# Nanobody variants against a Bacteroidota glyoxalase family protein

The target is a glyoxalase/bleomycin resistance protein/dioxygenase from Bacteroidota.

Target sequence: MDYLEAFSGFSVGDLNLARKFYKENLGLDVRNNSMGFLELHISGNRPVIVYPKSDHQPASFTIYNFVVADIEQTVGDLTRQGVTFEQYKGAIATDTQGISRSKHGPAIAWFKDPSGNILSIIQSHTS

Starting nanobody, numbered sequentially along the chain: QVQLQESGGGLVQPGGSLRLSCAASGTIHSFFLAGWYRQAPGKERELVASIFLHGYTLYAESVEGRFTISRDNVKNTLYLQMNSLKPEDTAMYYCRDYFESSWGQGTQVTVSS

In silico complex, binder last:
């Protein structure tokens, strides 16, 4: 596949709540675009486009993943900043902080934005 | 170098209609994230309409119900259909594609009795 550009995007039901969440709760570089959407400026990537949609329906899967050096520290910091991490049981059972650990993959924690979009924090491999 | 060119402006009576066109010359300008802006004399440039991925559109309150943004991927052209024009719609109109960083010369719309 030959391509000229690539970028990602997702919808939210309320752009103002999303702006507050991604900027204040997650601490991301969030910019307004004059066309009426948000840009999440993620290092090493084209900006992620966050656009308003009055009939927004959140996906049942993770739409964006952040790889971090220390998941325990990151989850702890985000919890103190007001992020609620999802709690699961069974095969992806989480600890009390919301961190799921498995022998076959990295530690991972999930949370939702105000529109119900699912995001994750993934522990990097340190070598 | 400007890669977008606006056209279709002109002089029209109140209640009239115009269709603006925006032609793209670059290969990355596909108008899947695009918009129309306008600037009246002595005023700041303002968004008029935008069109997003999957066809979702936004309009300024002052033009909602009267203007329609659309695109034609075969012609690689962005359109603004302007109906029920009012004197307050008088402005220079500009198009933008998300990948375009500079403004074109625009196309003048003048609505006068």
């Amino acid at each position: 596949m030959d391509y000229l550009e690539a970028f990602s995007g997702f919808s939210v039901g309320d752009l103002n709540l999303a702006r507050k969440f991604y900027k204040e709760n997650l601490g991301l570089d969030v910019r307004n675009n004059s066309m009426g959407f948000l840009e999440l400026h993620i290092s090493g990537n084209r900006p992620v486009i966050v656009y308003p949609k009055s009939d927004h329906q959140p996906a049942s899967f993770t739409i964006y993943n952040f790889v971090v050096a220390d998941i325990e520290q990151t989850v702890g910091d985000l919890t103190r900043q007001g992020v609620t991490f999802e709690q699961y049981k069974g095969a992806i059972a989480t600890d009390t902080q919301g961190i799921s650990r498995s022998k076959h993959g990295p530690a991972i924690a999930w949370f939702k934005d105000p529109s119900g979009n699912i995001l994750s924090i993934i522990q990097s491999h340190t070598s | 170098q400007v890669q977008l060119q606006e056209s279709g402006g002109g002089l029209v009576q109140p209640g009239g209609s115009l269709r603006l066109s925006c032609a793209a010359s670059g290969t990355i300008h596909s108008f899947f994230l695009a918009g129309w802006y306008r600037q009246a004399p002595g005023k700041e440039r303002e968004l008029v309409a935008s069109i997003f991925l999957h066809g979702y559109t936004l309009y300024a309150e002052s033009v909602e119900g009267r203007f329609t943004i659309s695109r034609d991927n075969v012609k690689n052209t962005l359109y603004l259909q302007m109906n029920s024009l009012k004197p307050e719609d008088t402005a220079m109109y500009y198009c933008r594609d998300y990948f375009e960083s500079s403004w074109g010369q625009g196309t003048q719309v003048t609505v006068s009795s």

Every structure and effect described here comes from a computer prediction, and none has been measured.

1. In the binder, Ile28 of CDR1 grazes the target's Leu4, and Arg96 of CDR3 grazes the target's Met35. What is the expected effect of Ile28Val/Arg96His on binding? Essentially none is expected. Val28 has no lasting contact, while His96 rests against target Met35, as the binder's Tyr37 and Tyr98 now also do. These added contacts bring no evident benefit, and the starting design remains the parent, the design on which the next variant is built.

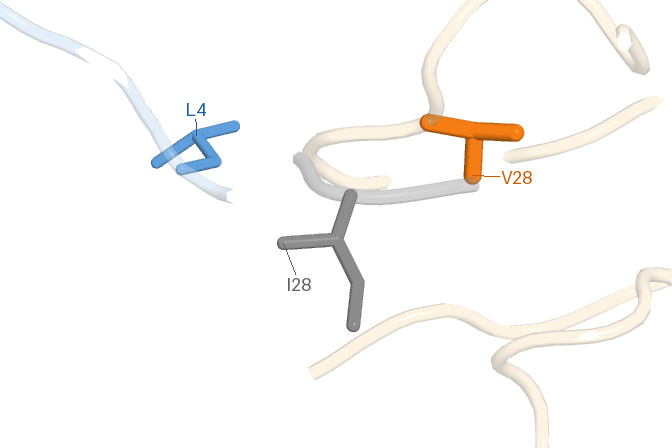
Ile28Val beside target Leu4, with the old side chain in gray, the new one in orange and target residues in blue. Throughout, dashed lines are the polar contacts of just the one model drawn; only those that persist from model to model count as bonds in the text.

2. The binder's Gly35 in CDR1 lightly touches target Met35, and its Phe52 in CDR2 lies against target Met35, Phe37, Tyr51 and Pro52. Is the binder predicted to bind better with Gly35Asn/Phe52Tyr? No, it is predicted to bind worse, and the parent stays. The variant cannot be placed on the target with confidence. Both replacements add bulk and polarity near a greasy surface, so either could be responsible.

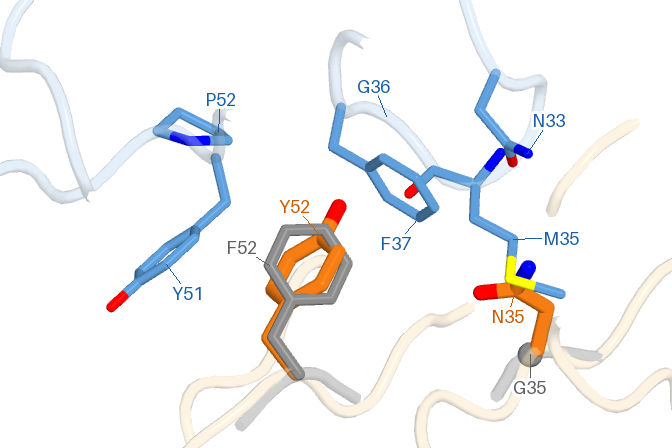
Gly35Asn/Phe52Tyr laid onto the parent's pose, near target Met35, Phe37, Tyr51 and Pro52.

3. The binder's Arg96 only brushes target Met35. How would Arg96Thr alone change the modelled interaction? It likely would not change it, and the parent is kept. Thr96 packs against target Met35, the binder's Tyr37 and Tyr98 join it there, and Tyr98 also reaches target Glu39. The long, charged arginine seems dispensable, though removing it offers no advantage.

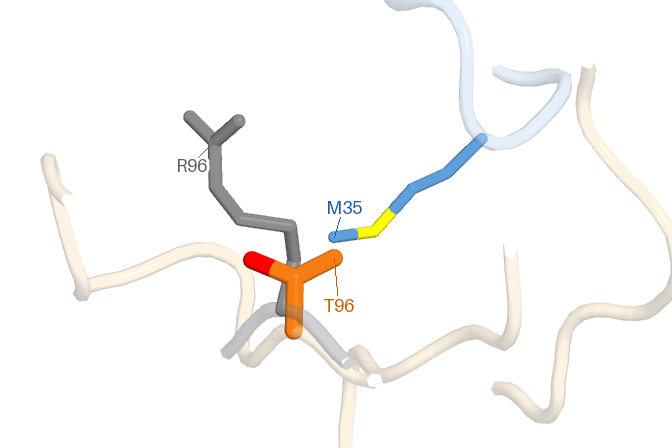
Arg96Thr beside target Met35.

4. Near the binder's Arg96, with its slight contact to target Met35, Tyr98 of CDR3 lies on target Phe37 and Ile49. Would Arg96Asn/Tyr98Lys disrupt predicted binding? Yes, binding is predicted to suffer, and the pair is dropped. No reliable pose emerges. Since position 96 has tolerated histidine and threonine, suspicion falls on Lys98, which puts a flexible, charged chain where a ring covered two hydrophobic residues. This variant does not separate the two effects, however.

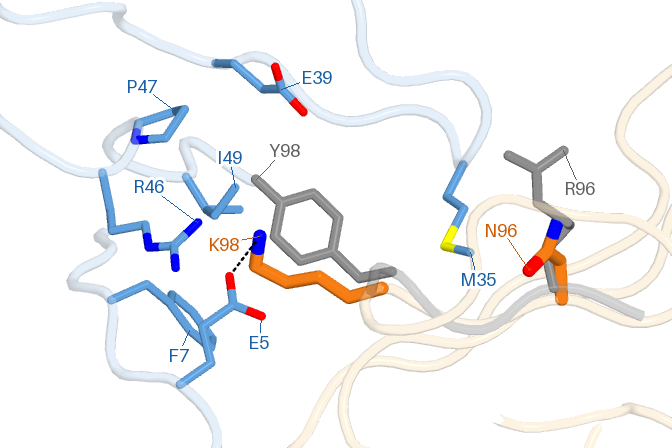
Arg96Asn/Tyr98Lys with nearby target residues, including Met35, Glu39 and Ile49.

5. The binder's Phe32 in CDR1 contacts target Phe7, and its Tyr56 in CDR2 contacts target Pro52 and Lys53. How would Phe32Val/Tyr56Val change the binder's modelled engagement? It strengthens the predicted engagement, and this variant becomes the parent. Val32 still meets target Phe7, and Val56 keeps target Lys53 but gives up Pro52. The binder's Leu58 also leaves that proline, while its Leu33 gains target Ile49. Two smaller side chains may let the loops settle more comfortably, although neither replacement can be credited alone.

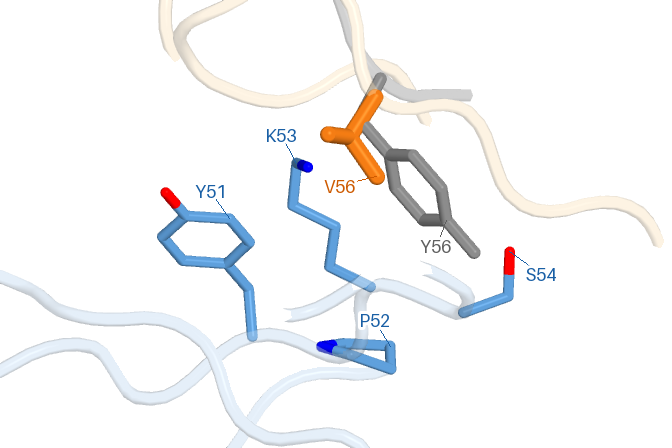
Tyr56Val near target Tyr51, Pro52 and Lys53.

6. In this parent, Thr27 of CDR1 just reaches target Leu4, and Phe99 of CDR3 rests on target Glu5 and Phe7. Does Thr27Val/Phe99Lys weaken predicted binding? No, predicted binding looks unaffected, and the parent is unchanged. Val27 packs against target Leu4, Lys99 forms a salt bridge with target Glu5, and the binder's Val56 gains target Tyr51. In exchange, position 99 loses target Phe7, and the binder's Tyr98 loses a hydrogen bond that it makes to target Glu39 in the parent. The gains and losses may simply cancel.

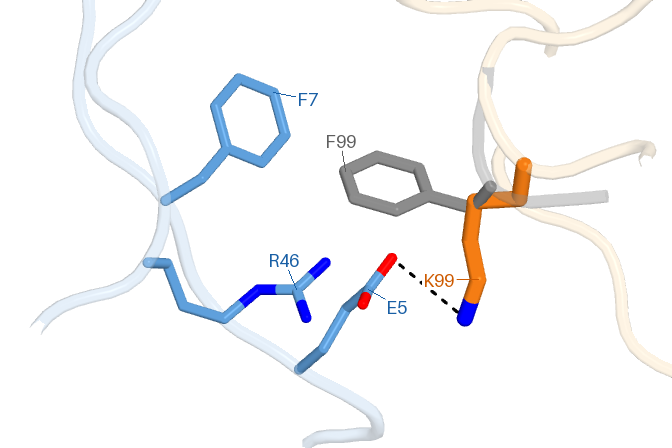
Phe99Lys among target Glu5, Phe7 and Arg46.

7. The binder's Leu58 in CDR2 sits against target Gly36, while Arg96 still skims target Met35. What effect is Leu58Gly/Arg96Tyr expected to have on binding? Little or none is expected, so the parent stays. Gly58 makes no stable contact, and Tyr96 lies against target Met35. Elsewhere, the binder's Leu33 trades target Phe7 for Met35, and its Leu53 and Val56 gain target Gly9 and Tyr51, respectively. Its Phe52 loses target Met35, and its Phe99 loses target Glu5. The interface appears to rearrange without improving.

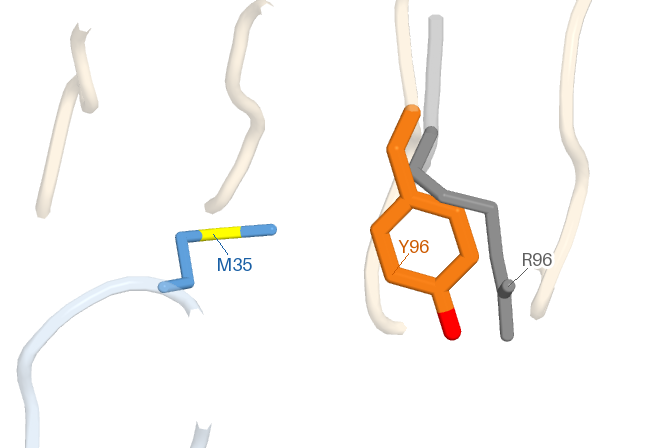
Arg96Tyr beside target Met35.

8. The binder's Ala34 in CDR1 and Asp97 in CDR3 each make only glancing contact with target Met35. Does the modelled binder bind better with Ala34Val/Asp97Glu? No, it is predicted to bind far worse, and neither replacement is kept. The variant has no dependable pose. Such slight contacts do not explain so large a loss. Both side chains grow, and either might disturb the way the binder's loops are supported.

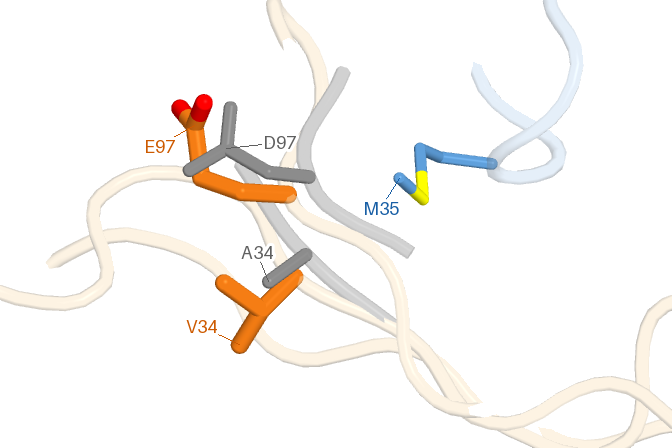
Ala34Val/Asp97Glu near target Met35.

9. The binder's Ala34 offers target Met35 only a faint touch. How would Ala34Trp change the predicted interaction? It would weaken it greatly, and the parent is retained. With this replacement alone, the binder can no longer be positioned confidently. Alanine here may matter to the nanobody's own shape, as this position usually faces into the domain, where a large indole ring would be hard to accommodate.

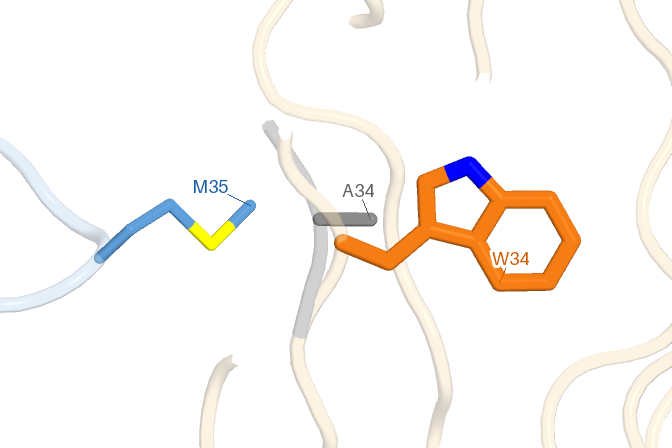
Ala34Trp near target Met35.

10. The parent's Phe52 spreads across target Met35, Gly36, Phe37, Tyr51 and Pro52. Would Phe52Leu disrupt binding in the prediction? No, it greatly enhances predicted binding, and this variant becomes the parent. Leu52 keeps only target Phe37, while the binder's Val56 gains target Tyr51 and its Leu58 regains target Pro52. Leucine preserves the hydrophobic character in a smaller shape, which may let the rest of CDR2 seat itself better. A residue that touches many neighbors is not necessarily the one that fits best.

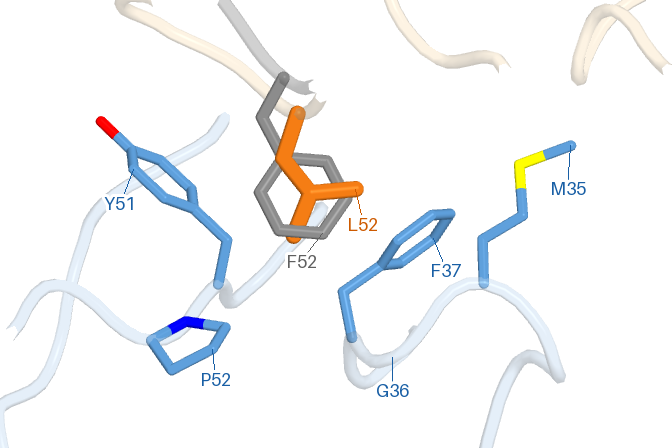
Phe52Leu among target Met35, Gly36, Phe37, Tyr51 and Pro52.

11. The binder's Tyr98 now covers target Met35, Phe37, Glu39 and Ile49 and hydrogen bonds to that glutamate, while its Ala34 grazes target Met35. How would Ala34Asp/Tyr98His change the computed engagement? It sharply weakens the computed engagement, so the parent stands. No trustworthy pose is found. Aspartate brings charge to a probably sheltered position, and histidine has neither tyrosine's reach nor its broad hydrophobic face. Either could account for the loss.

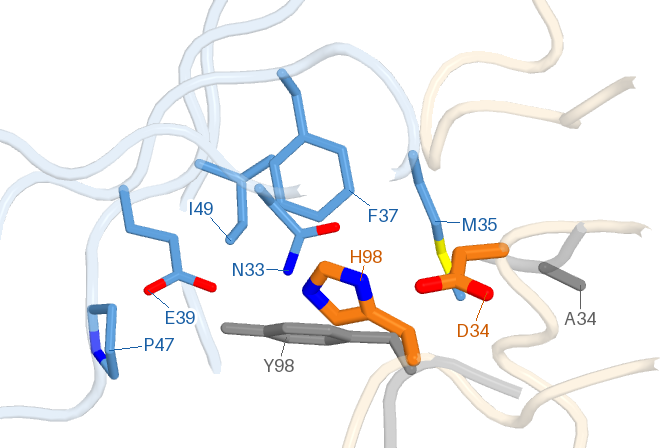
Ala34Asp/Tyr98His laid onto the parent's pose, near target Met35, Phe37, Glu39 and Ile49.

12. The binder's His54 in CDR2 hydrogen bonds to target Tyr51, and its Glu100 in CDR3 has no lasting contact with the target. Does His54Met/Glu100Asp weaken modelled binding? No, it is predicted to strengthen it, and both replacements pass into the new parent. Met54 packs against target Tyr51 in place of the hydrogen bond, and Asp100 remains out of steady contact. Methionine's flexible, sulfur-bearing chain suits an aromatic ring, which makes it a plausible source of the gain, but an indirect effect of Asp100 cannot be excluded.

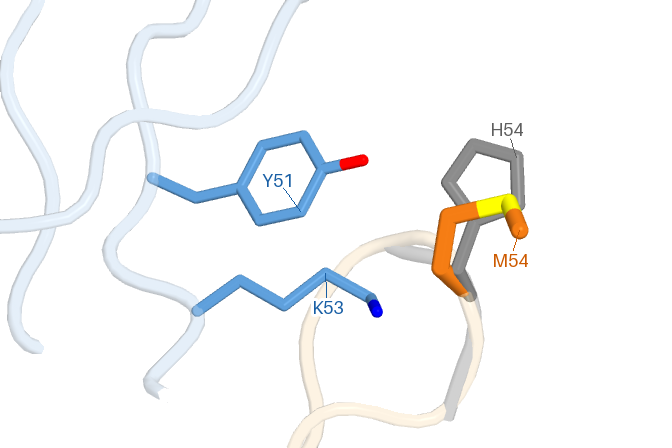
His54Met near target Tyr51 and Lys53.

13. The binder's Ser50 in CDR2 lies against target Met35 and hydrogen bonds to its backbone, and Ala34 lightly touches the same methionine. What is the expected effect of Ala34Ser/Ser50Arg on binding? It is expected to diminish binding severely, and the pair is discarded. The variant finds no convincing position on the target. Arginine is probably too long to reproduce serine's close backbone contact. Even so, every variant that alters Ala34 has fared badly, so Ser34 may contribute too.

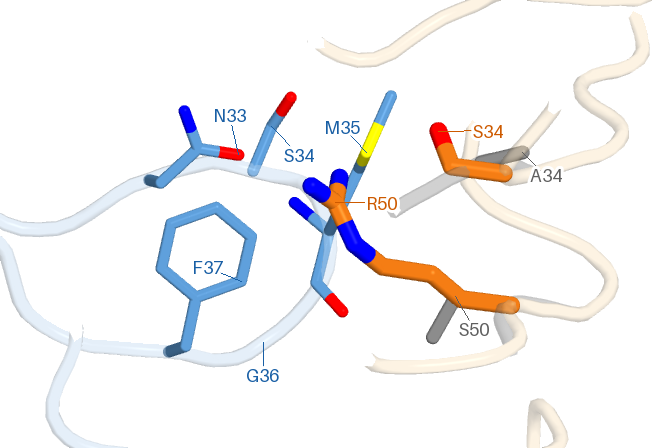
Ala34Ser/Ser50Arg laid onto the parent's pose, near target Ser34, Met35 and Gly36.

14. The binder's Leu52 contacts target Phe37, and its Phe99 lies against target Glu5, Phe7 and Arg46. Is binding predicted to be better with Leu52Tyr/Phe99Asp? No, it is predicted to be much worse, and the parent stays. The pose is too uncertain to yield contacts. Tyrosine restores a ring where the smaller leucine was favored, and aspartate removes a hydrophobic face while bringing negative charge near target Glu5. Both are plausible liabilities.

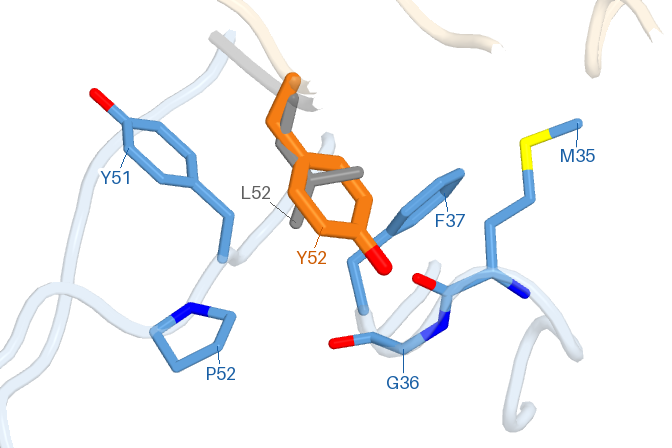
Leu52Tyr laid onto the parent's pose, near target Phe37, Tyr51 and Pro52.

15. The binder's Leu33 in CDR1 packs against target Phe37 and Ile49, while Phe99 meets target Glu5, Phe7 and Arg46. How would Leu33Thr/Phe99Arg change the modelled interaction? It would weaken the modelled interaction greatly, and the variant is set aside. Again there is no reliable pose. Threonine is shorter and more polar than leucine and may leave the hydrophobic patch poorly covered. Arg99 could be repelled by target Arg46, but lysine was tolerated here in an earlier parent, so positive charge alone is a doubtful explanation.

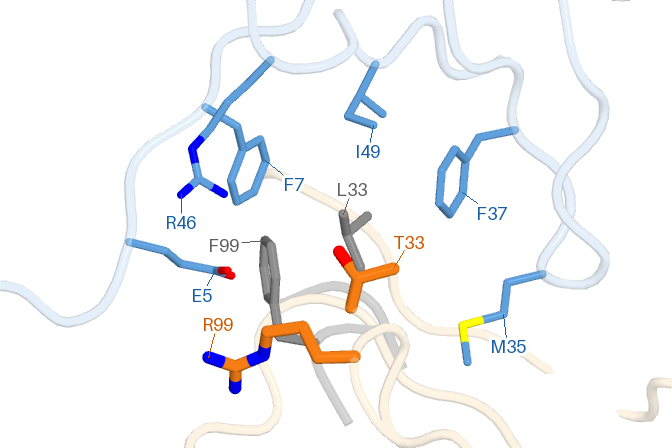
Leu33Thr/Phe99Arg with nearby target residues, including Glu5, Phe7, Phe37, Arg46 and Ile49.

16. The binder's Ser50 both touches target Met35 and hydrogen bonds to its backbone. Would Ser50Met disrupt computed binding? Yes, binding is predicted to be badly disrupted, and serine stays. This single replacement is enough to leave the binder without a confident placement. Methionine lacks the hydroxyl and needs much more room. Together with the arginine variant, this suggests that the site calls for a small hydrogen-bonding side chain, despite the hydrophobic neighbor.

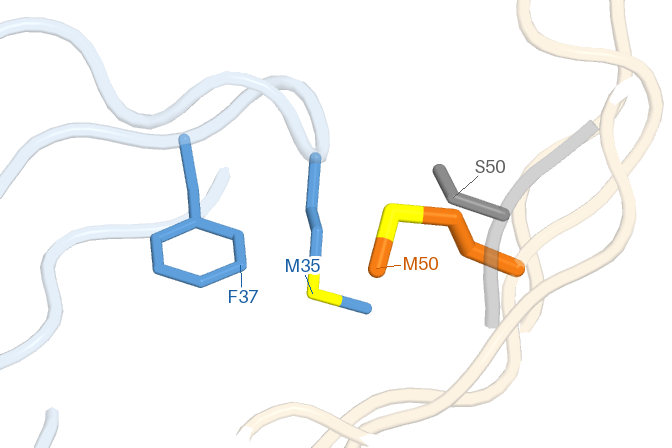
Ser50Met near target Met35 and Phe37.

17. The binder's Tyr98 lies across target Met35, Phe37, Glu39 and Ile49, with a hydrogen bond to Glu39. How would Tyr98Arg change the predicted engagement? It weakens the predicted engagement, and the parent is kept. Arg98 only skims target Met35, Pro47 and Ile49, and it forms no salt bridge with target Glu39. The binder's Leu52 gains target Pro52, but its Phe99 loses target Arg46. A nearby opposite charge apparently cannot make up for the missing ring.

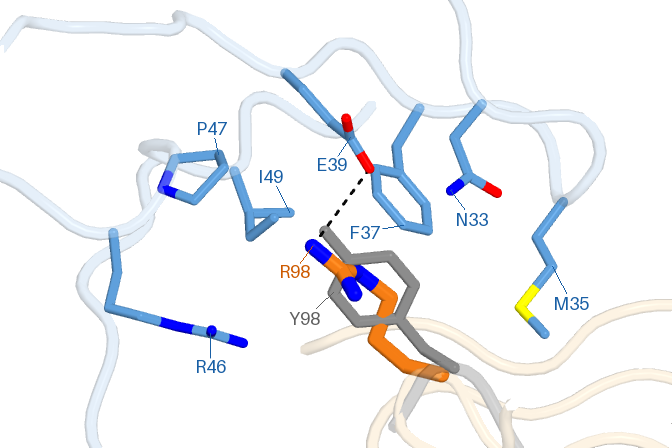
Tyr98Arg with nearby target residues, including Met35, Phe37, Glu39, Pro47 and Ile49.

18. The binder's Leu53 in CDR2 touches target Phe7 and Tyr51, and its Tyr98 holds target Met35, Phe37, Glu39 and Ile49, hydrogen bond included. Does Leu53Met/Tyr98Leu weaken predicted binding? Yes, the predicted loss is large, and neither replacement is carried forward. Met53 keeps both of leucine's partners and adds target Gly9 and Ile49. Leu98, however, touches only target Phe7, and the binder's Phe99 loses target Arg46. The lost tyrosine contacts are the likelier cause, suggesting that hydrophobicity alone is not enough at position 98, though Met53 is not tested separately.

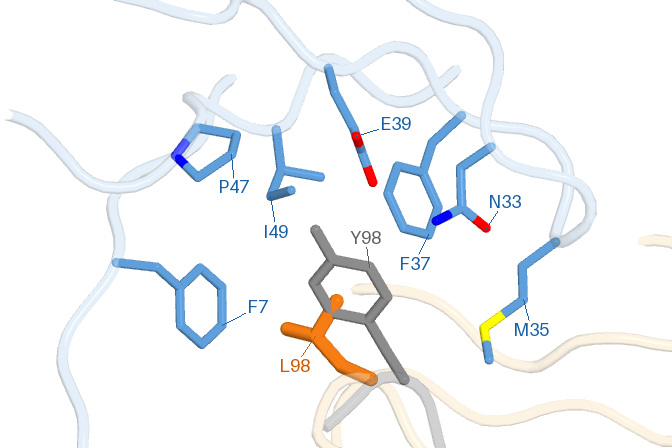
Tyr98Leu with nearby target residues, including Phe7, Met35, Phe37, Glu39 and Ile49.

The best design overall is the parent from variant 12, which carries Phe32Val/Phe52Leu/His54Met/Tyr56Val/Glu100Asp. It is predicted to bind far better than the starting nanobody, and its modelled interface is moderately confident.

Final sequence: QVQLQESGGGLVQPGGSLRLSCAASGTIHSFVLAGWYRQAPGKERELVASILLMGVTLYAESVEGRFTISRDNVKNTLYLQMNSLKPEDTAMYYCRDYFDSSWGQGTQVTVSS

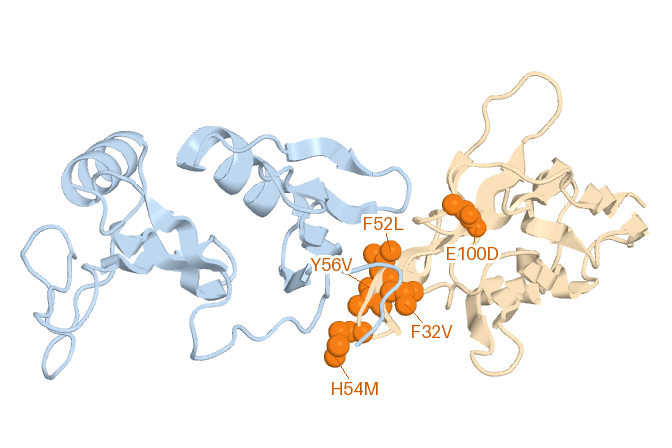
The whole final complex, with the target in pale blue, the binder in pale orange and the side chains that differ from the start as orange spheres.

The predictions favor a binder that covers the target's hydrophobic strand residues Phe37, Ile49 and Tyr51 and fits closely around its loop residue Met35. At binder position 98 they favor tyrosine, whose ring packs on this surface while it hydrogen bonds to target Glu39. At position 50 they favor a small serine that reaches the backbone of target Met35. From the framework, the binder's Tyr37 hydrogen bonds to target Ser34, and its Leu47 rests on target Met35, although neither was varied.

Around these contacts, the predictions favor nonpolar side chains of moderate size. The clearest case is the binder's Leu52 on target Phe37, which its Leu33 also covers. The binder's Leu53, Met54 and Val56 gather around target Tyr51, and its Leu58 meets target Gly36 and Pro52. The binder's Phe99 spans target Glu5, Phe7 and Arg46, though an earlier parent tolerated lysine there, and position 96 accepts several different side chains without gain.

The predictions argue against enlarging the binder's Ser50, returning an aromatic ring to position 52 or replacing Tyr98. They also favor leaving Ala34 alone, although only tryptophan was tested there by itself. On this target, extra contacts or a new salt bridge do not by themselves promise stronger predicted binding, and side chains that fit the available space appear to matter more.